Scientist: The target is a bacterial HNH endonuclease, possibly just one domain of it, and the binder is a nanobody, numbered sequentially along its chain.

Target: MSFILVKNKNNTTGKTLPTGYTSWLDFWEKSKRKKALVCERMLCKNTAEVGGHVIKSGEGNKEYILPLCKDCNHTSNIEEFKAWESDLIAVKN

Starting nanobody: EVQLVESGGGLVQAGDSLRLSCTASGRTSGILLMAWFRQAPGKEREFVSVILLRNGTTDYADSVRGRFSISADSAKNTVYLQMNSLKPEDTAVYYCAVRLLYGSGSGYYRVDYDHWGQGTQVTVSS

Co-folded model of the target and the binder:
């Protein structure tokens, strides 16, 4: 289990929520077979509220979903942050 | 610091129920998650159940879903694990764990938890 650096994907790519899911957080939960409990930005004290779109630093534009609170998912947050790699779920075309 | 005391373990037969309790004391205002893990002989400590105290959200390992129920009494800083339809494979030492507000991790791994109880033995005979 390892930490990696990610950052919010601030520009919408047009990726569409797959059929059968009510939100990106629901997508994450069903894909991981887990409930999203907490915001997964390291050291954040908030609960999970959204499925945030993130990219791994240094990997170009491949998108992942990570549970975040609304504050950590806000578009003004452009900084890299640490997250558990095992809690990312890749977004397919 | 936070200190955790489990109780309610014992020897039962398959199909029986048990209720475990875990009471937290000390600096409890910083607890975000409370969870149960278990460790069977020769195996690693594995996730059983978790509750997010802020809003009551719960989750369970697949092996216990539908049979075990976690609940909390926030006024008493106590979490419970109701274990129904017990099977021999549920035999283990059950540990209570807490994750603090400024901890890390999702709440599903033993490394996500900051404080642990001493454990209580549950033995299910056939």
């Amino acid at each position: 289990m390892s930490f990696i650096l990610v950052k919010n994907k601030n520009n919408t790519t047009g990726k569409t929520l797959p059929t059968g899911y009510t939100s990106w957080l629901d997508f994450w939960e069903k894909s991981k077979r887990k409930k999203a409990l907490v915001c997964e930005r390291m050291l954040c004290k908030n609960t999970a509220e959204v499925g945030g779109h993130v990219i791994k630093s240094g990997e170009g534009n491949k998108e992942y979903i990570l549970p975040l609170c609304k504050d950590c998912n806000h578009t003004s947050n452009i900084e890299e942050f640490k997250a558990w790699e095992s809690d990312l779920i890749a977004v397919k075309n | 610091e936070v200190q955790l005391v489990e109780s309610g373990g014992g020897l039962v037969q398959a199909g029986d129920s048990l209720r475990l309790s875990c009471t937290a004391s000390g600096r409890t205002s910083g607890i975000l998650l409370m969870a149960w893990f278990r460790q069977a002989p020769g195996k690693e400590r594995e996730f059983v159940s978790v509750i997010l105290l802020r809003n009551g959200t719960t989750d369970y390992a697949d092996s216990v879903r539908g049979r075990f129920s976690i609940s909390a009494d926030s006024a008493k800083n106590t979490v419970y694990l109701q274990m129904n339809s017990l099977k021999p494979e549920d035999t283990a030492v059950y540990y209570c764990a807490v994750r603090l507000l400024y901890g890390s991790g999702s709440g599903y791994y033993r490394v996500d938890y900051d404080h642990w109880g001493q454990g209580t033995q549950v033995t299910v005979s056939s």

Where does it sit?

Colleague: Mainly on the target's loops, around Lys34 to Val38 and Lys45 to Thr47, with Trp84 on a nearby strand. All structures here come from modelling, and effects on binding are predicted by scoring those interfaces, not measured.

Scientist: What does T57Y/D59M/Y102F do to the nanobody?

Colleague: In CDR2, Thr57 packs against target Lys35 and Leu37, and Asp59 hydrogen-bonds to the Lys35 backbone. In CDR3, Tyr102 rests on target Lys45. The candidate scores far below the start, with no reliable pose. Methionine cannot keep that hydrogen bond, which may contribute.

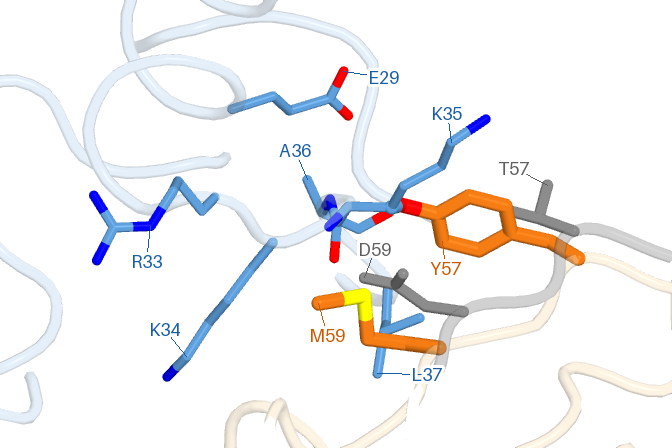
D59M and T57Y near target Lys35 and Leu37, with old side chains gray, new ones orange and target residues blue. The close-ups each come from a single predicted structure, whose polar contacts are dashed; the discussion ignores those that don't recur across predictions.

Scientist: And Y102I/G105H/Y108L, all in CDR3?

Colleague: Besides Tyr102, it replaces Gly105, which grazes target Val38 and Trp84, and Tyr108, which contacts target Lys34 and Leu37 and hydrogen-bonds to the Lys35 backbone. Predicted binding weakens sharply, and the placement is uncertain. Losing the anchoring at 108 is a plausible cause.

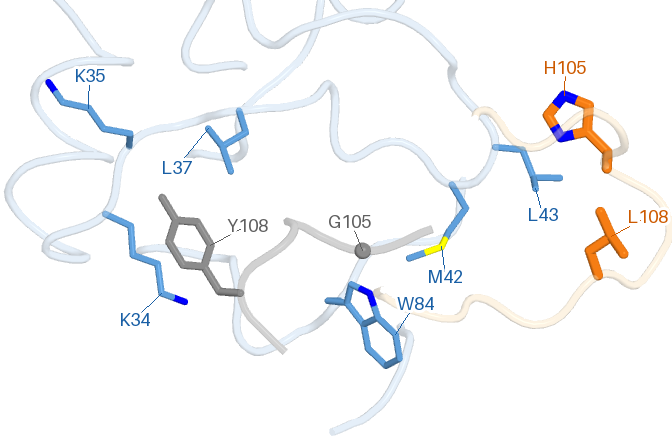
Y108L and G105H, overlaid on the earlier pose, near target Lys35, Leu37 and Trp84.

Scientist: What about V50L/T57L/D59W?

Colleague: Val50 lies against target Leu37, while Thr57 and Asp59 hold target Lys35. This also scores far below the start, without settling into a pose. Larger hydrophobic side chains may crowd that loop.

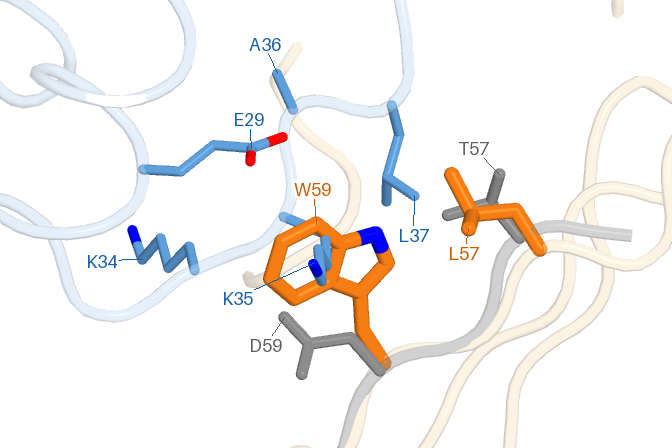
D59W and T57L, overlaid on the earlier pose, near target Lys35 and Leu37.

Scientist: How does L52S/G105W/D112I fare?

Colleague: CDR2's Leu52 packs against target Leu37 and Thr47; Gly105 and Asp112 only brush target Trp84. Binding is predicted to weaken greatly, and no dependable pose emerges. Serine may cover Leu37 poorly, though no mutation is isolated.

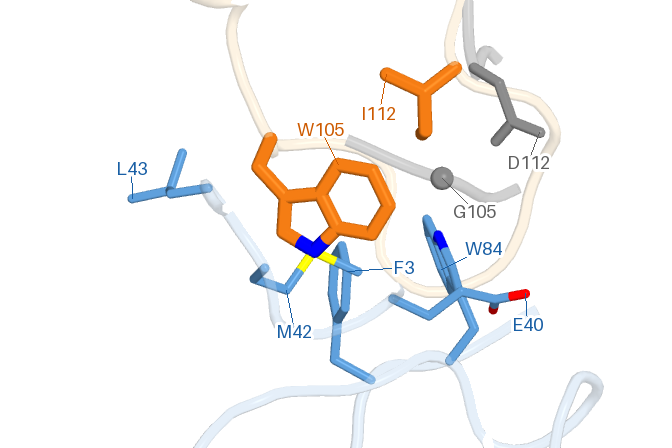
G105W and D112I, overlaid on the earlier pose, near target Phe3 and Trp84.

Scientist: Suppose Leu52 alone changes, with L52V?

Colleague: That shortens the side chain touching target Leu37 and Thr47. It scores above the start and becomes the parent sequence. Val52 keeps Leu37, while Thr57 loses it. A compact hydrophobic group may fit better, but the contacts don't explain the gain.

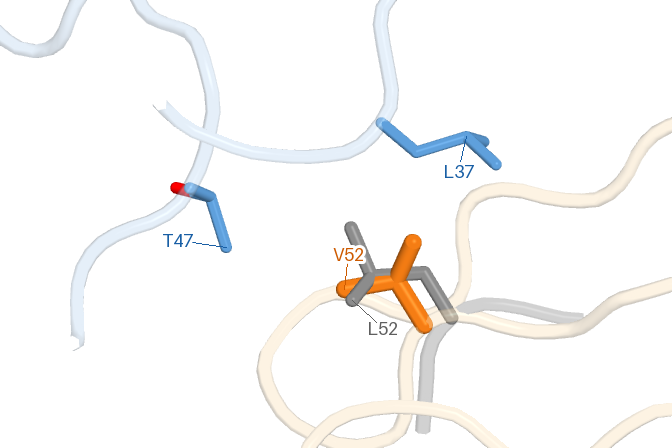
L52V beside target Leu37 and Thr47.

Scientist: Building on that, Y102D/G105E/D112W?

Colleague: Tyr102 leans on target Lys45, Gly105 skims target Trp84, and Asp112 has no lasting contact. The candidate falls far below the parent sequence in score, with no trustworthy pose. The added acids might be repelled by target Glu40 and Asp87.

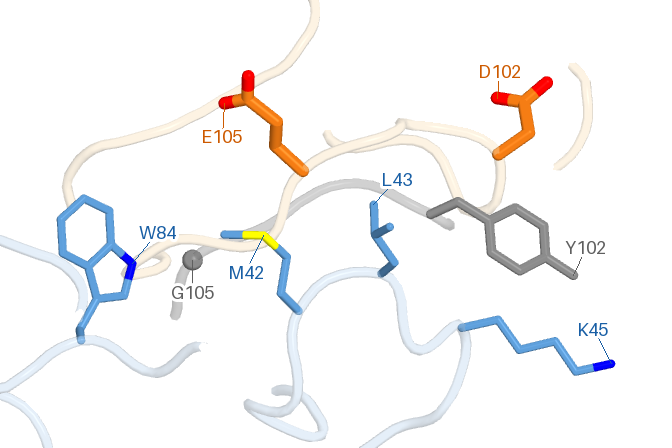
Y102D and G105E, overlaid on the earlier pose, near target Lys45 and Trp84.

Scientist: And R54Y/L101R/Y108N?

Colleague: CDR2's Arg54 hydrogen-bonds to target Asn46 and the Lys45 backbone, and touches Thr47. Leu101 packs on target Lys45, and Tyr108 grips the target's Lys34 loop. Predicted binding is much weaker, and the pose unresolved. Disturbing both loop contacts together may be too much.

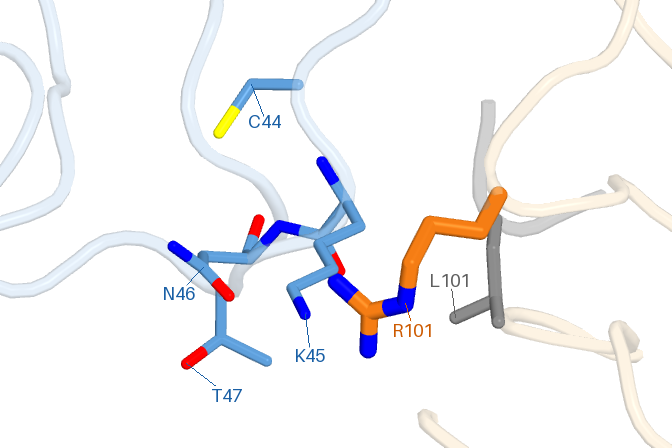
L101R, overlaid on the earlier pose, near target Lys45 and Asn46.

Scientist: What about R54L by itself?

Colleague: It replaces the same hydrogen-bonding arginine, and scores below the parent sequence. Leu54 still touches target Thr47 but makes neither hydrogen bond, suggesting that a purely hydrophobic group suits this polar patch less well.

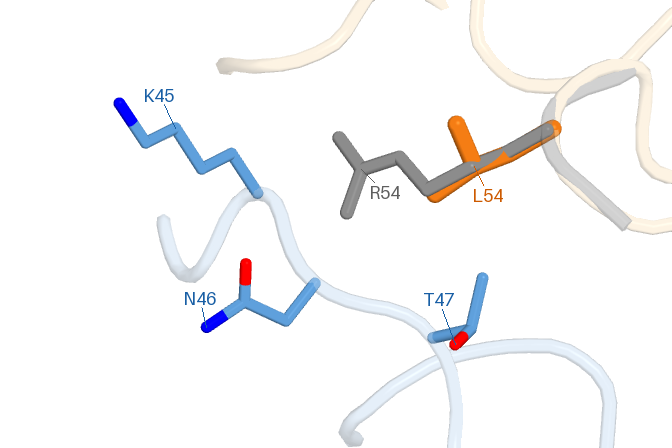
R54L beside target Lys45, Asn46 and Thr47.

Scientist: How about L33V/G105D/S106G?

Colleague: CDR1's Leu33 packs against target Val38. Gly105 makes little contact, and Ser106 lightly touches several target residues, including Glu40 and Asp87. The mutations are predicted to weaken binding severely, leaving no credible pose. A shorter side chain at 33 or an acid at 105 could be responsible.

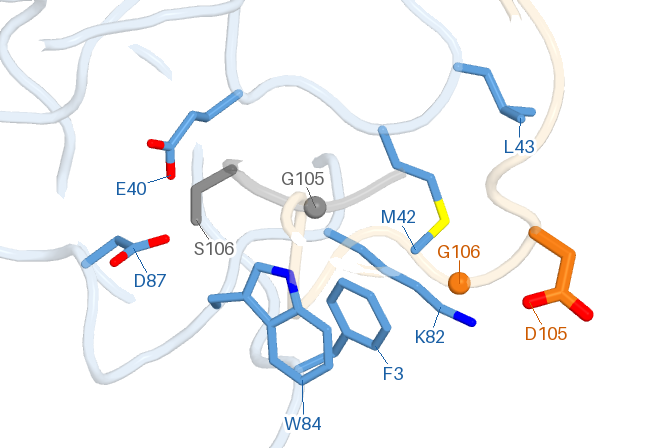
S106G and G105D, overlaid on the earlier pose, near target Glu40, Trp84 and Asp87.

Scientist: And R54K/S106N/V111I?

Colleague: Arg54 bonds to the target's Lys45 loop, Ser106 grazes target Asp87, and Val111 has no stable contact. This scores above the parent sequence and replaces it. Lys54 keeps only target Thr47 and Ile111 stays unengaged, but Asn106 hydrogen-bonds to target Asp87. Its longer reach and amide donor may offset the lost arginine bonds, though the credit is shared.

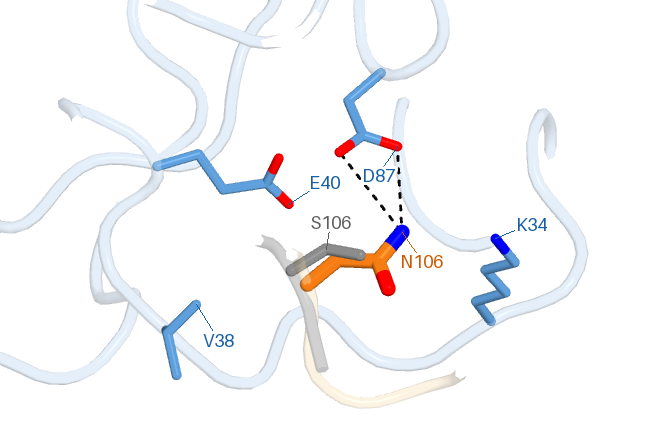
S106N near target Glu40 and Asp87.

Scientist: What happens with N55E/T58I/S104A?

Colleague: Asn55 and Thr58 just brush target Thr47 and Lys35, respectively, and Ser104 has no consistent partner. The score drops far below the parent sequence. Glu55 now packs on target Thr47 and Ala104 on target Met42, but Lys54, Thr57 and Tyr102 lose their packing. The new contacts, including others from CDR3, apparently don't compensate.

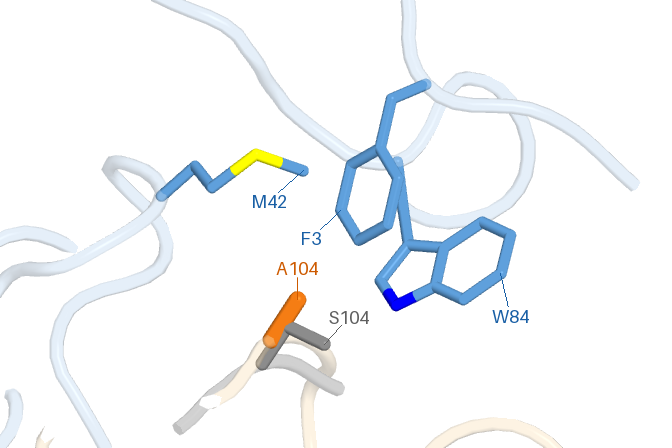
S104A near target Phe3, Met42 and Trp84.

Scientist: And L101G/Y102K/G105W?

Colleague: Leu101 and Tyr102 both rest on target Lys45, and Gly105 hardly reaches target Trp84. These mutations are predicted to strengthen binding, giving a new parent sequence. Gly101 loses contact, but Lys102 packs along target Leu43 and Lys45. Trp105 packs on target Trp84 and hydrogen-bonds to Asp87, as an indole ring and its NH can. The Ser104 backbone also bonds to target Trp84, and Arg99 meets target Val38. G105W appeared earlier in a poorly scoring candidate, so context probably matters.

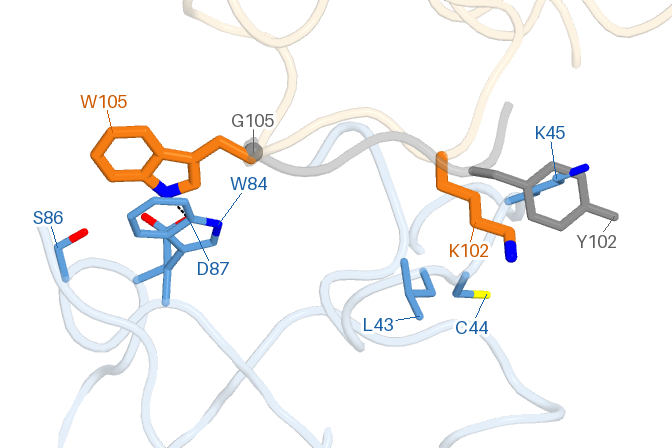
G105W and Y102K near target Leu43, Lys45, Trp84 and Asp87.

Scientist: From there, L32M/D59W/W105L?

Colleague: Leu32 contacts target Val38 and Asn46, Asp59 bonds to target Lys35, and Trp105 engages target Trp84 and Asp87. The candidate scores far below the parent sequence and cannot be placed confidently. Losing hydrogen bonds at both 59 and 105 is a likely factor.

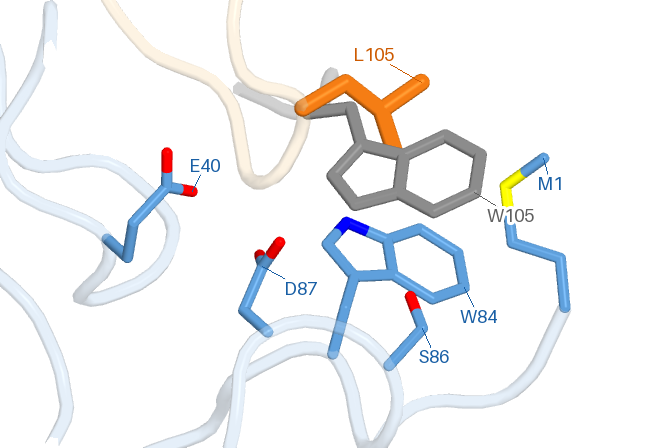
W105L near target Trp84 and Asp87.

Scientist: What of V52L/K54R/W105G, which restores starting residues?

Colleague: In this parent sequence, Val52 touches target Leu37 and Thr47, Lys54 touches Thr47, and Trp105 holds Trp84 and Asp87. Predicted binding weakens greatly. Leu52 keeps only Leu37, Arg54 fails to regain its hydrogen bonds, and Gly105 scarcely reaches the target. Ser104's backbone bond goes too, so the tryptophan may help position CDR3.

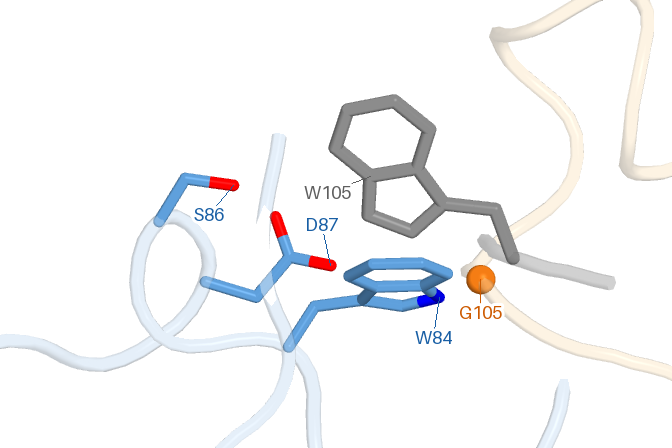
W105G near target Trp84, Ser86 and Asp87.

Scientist: And K54N/T57I/N106S?

Colleague: Lys54 packs on target Thr47, Thr57 on target Lys35, and Asn106 bonds to target Asp87. It scores far below the parent sequence. Ile57 keeps its contact, but Asn54 and Ser106 make only glancing ones, and Ser104 loses its bond. The shorter side chains probably lack reach.

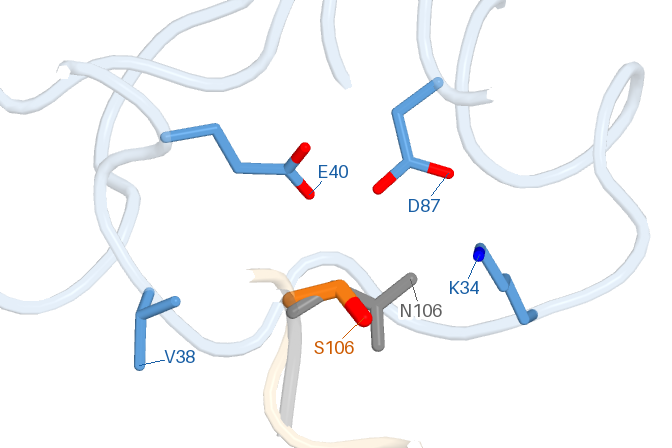
N106S near target Glu40 and Asp87.

Scientist: What does L33H/T57N/N106I do?

Colleague: Leu33 covers target Val38, Thr57 meets target Lys35, and Asn106 pairs with target Asp87. Binding is predicted to be far weaker, with no convincing pose. Polar histidine beside a valine and nonpolar isoleucine beside an aspartate both look mismatched.

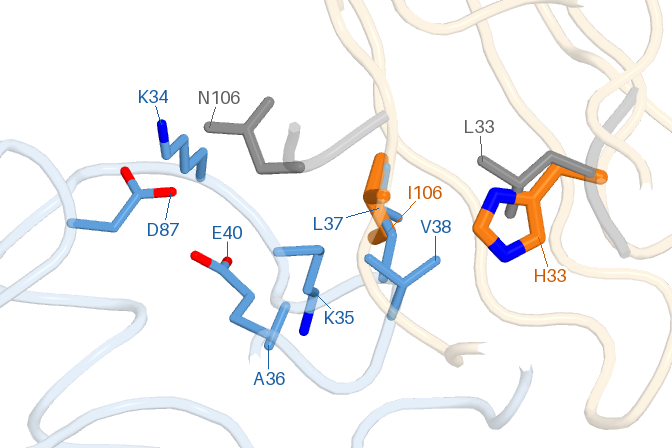
N106I and L33H, overlaid on the earlier pose, near target Val38 and Asp87.

Scientist: Which design comes out best overall?

Colleague: The one carrying L52V/R54K/L101G/Y102K/G105W/S106N/V111I. It scores far above the start, with moderate confidence in its predicted interface.

Final nanobody: EVQLVESGGGLVQAGDSLRLSCTASGRTSGILLMAWFRQAPGKEREFVSVIVLKNGTTDYADSVRGRFSISADSAKNTVYLQMNSLKPEDTAVYYCAVRLGKGSWNGYYRIDYDHWGQGTQVTVSS

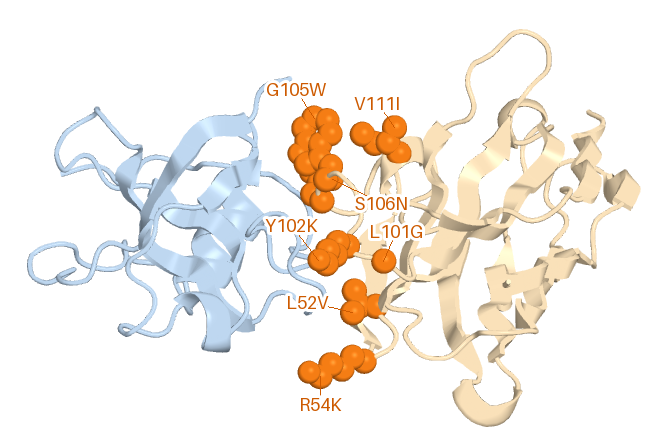
The final complex, with the target pale blue, the nanobody pale orange and side chains differing from the start as orange spheres.

Scientist: So what does this target want from a binder?

Colleague: The predictions favor hydrophobic cover for target Leu37 and Val38, from nanobody Leu32, Leu33, Val50 and a compact Val52. They favor keeping Asp59 and Tyr108, which hydrogen-bond to the target's Lys35 backbone, and having long side chains with polar tips at 54 and 102, against target Thr47 and Lys45. Target Trp84 and Asp87 appear to want an aromatic donor at 105 and an amide at 106.

They disfavor leucine at 54 and, less certainly because those mutations came in groups, bulky hydrophobic residues at 57 and 59, acids at 105, and giving up the hydrogen bonds to target Asp87.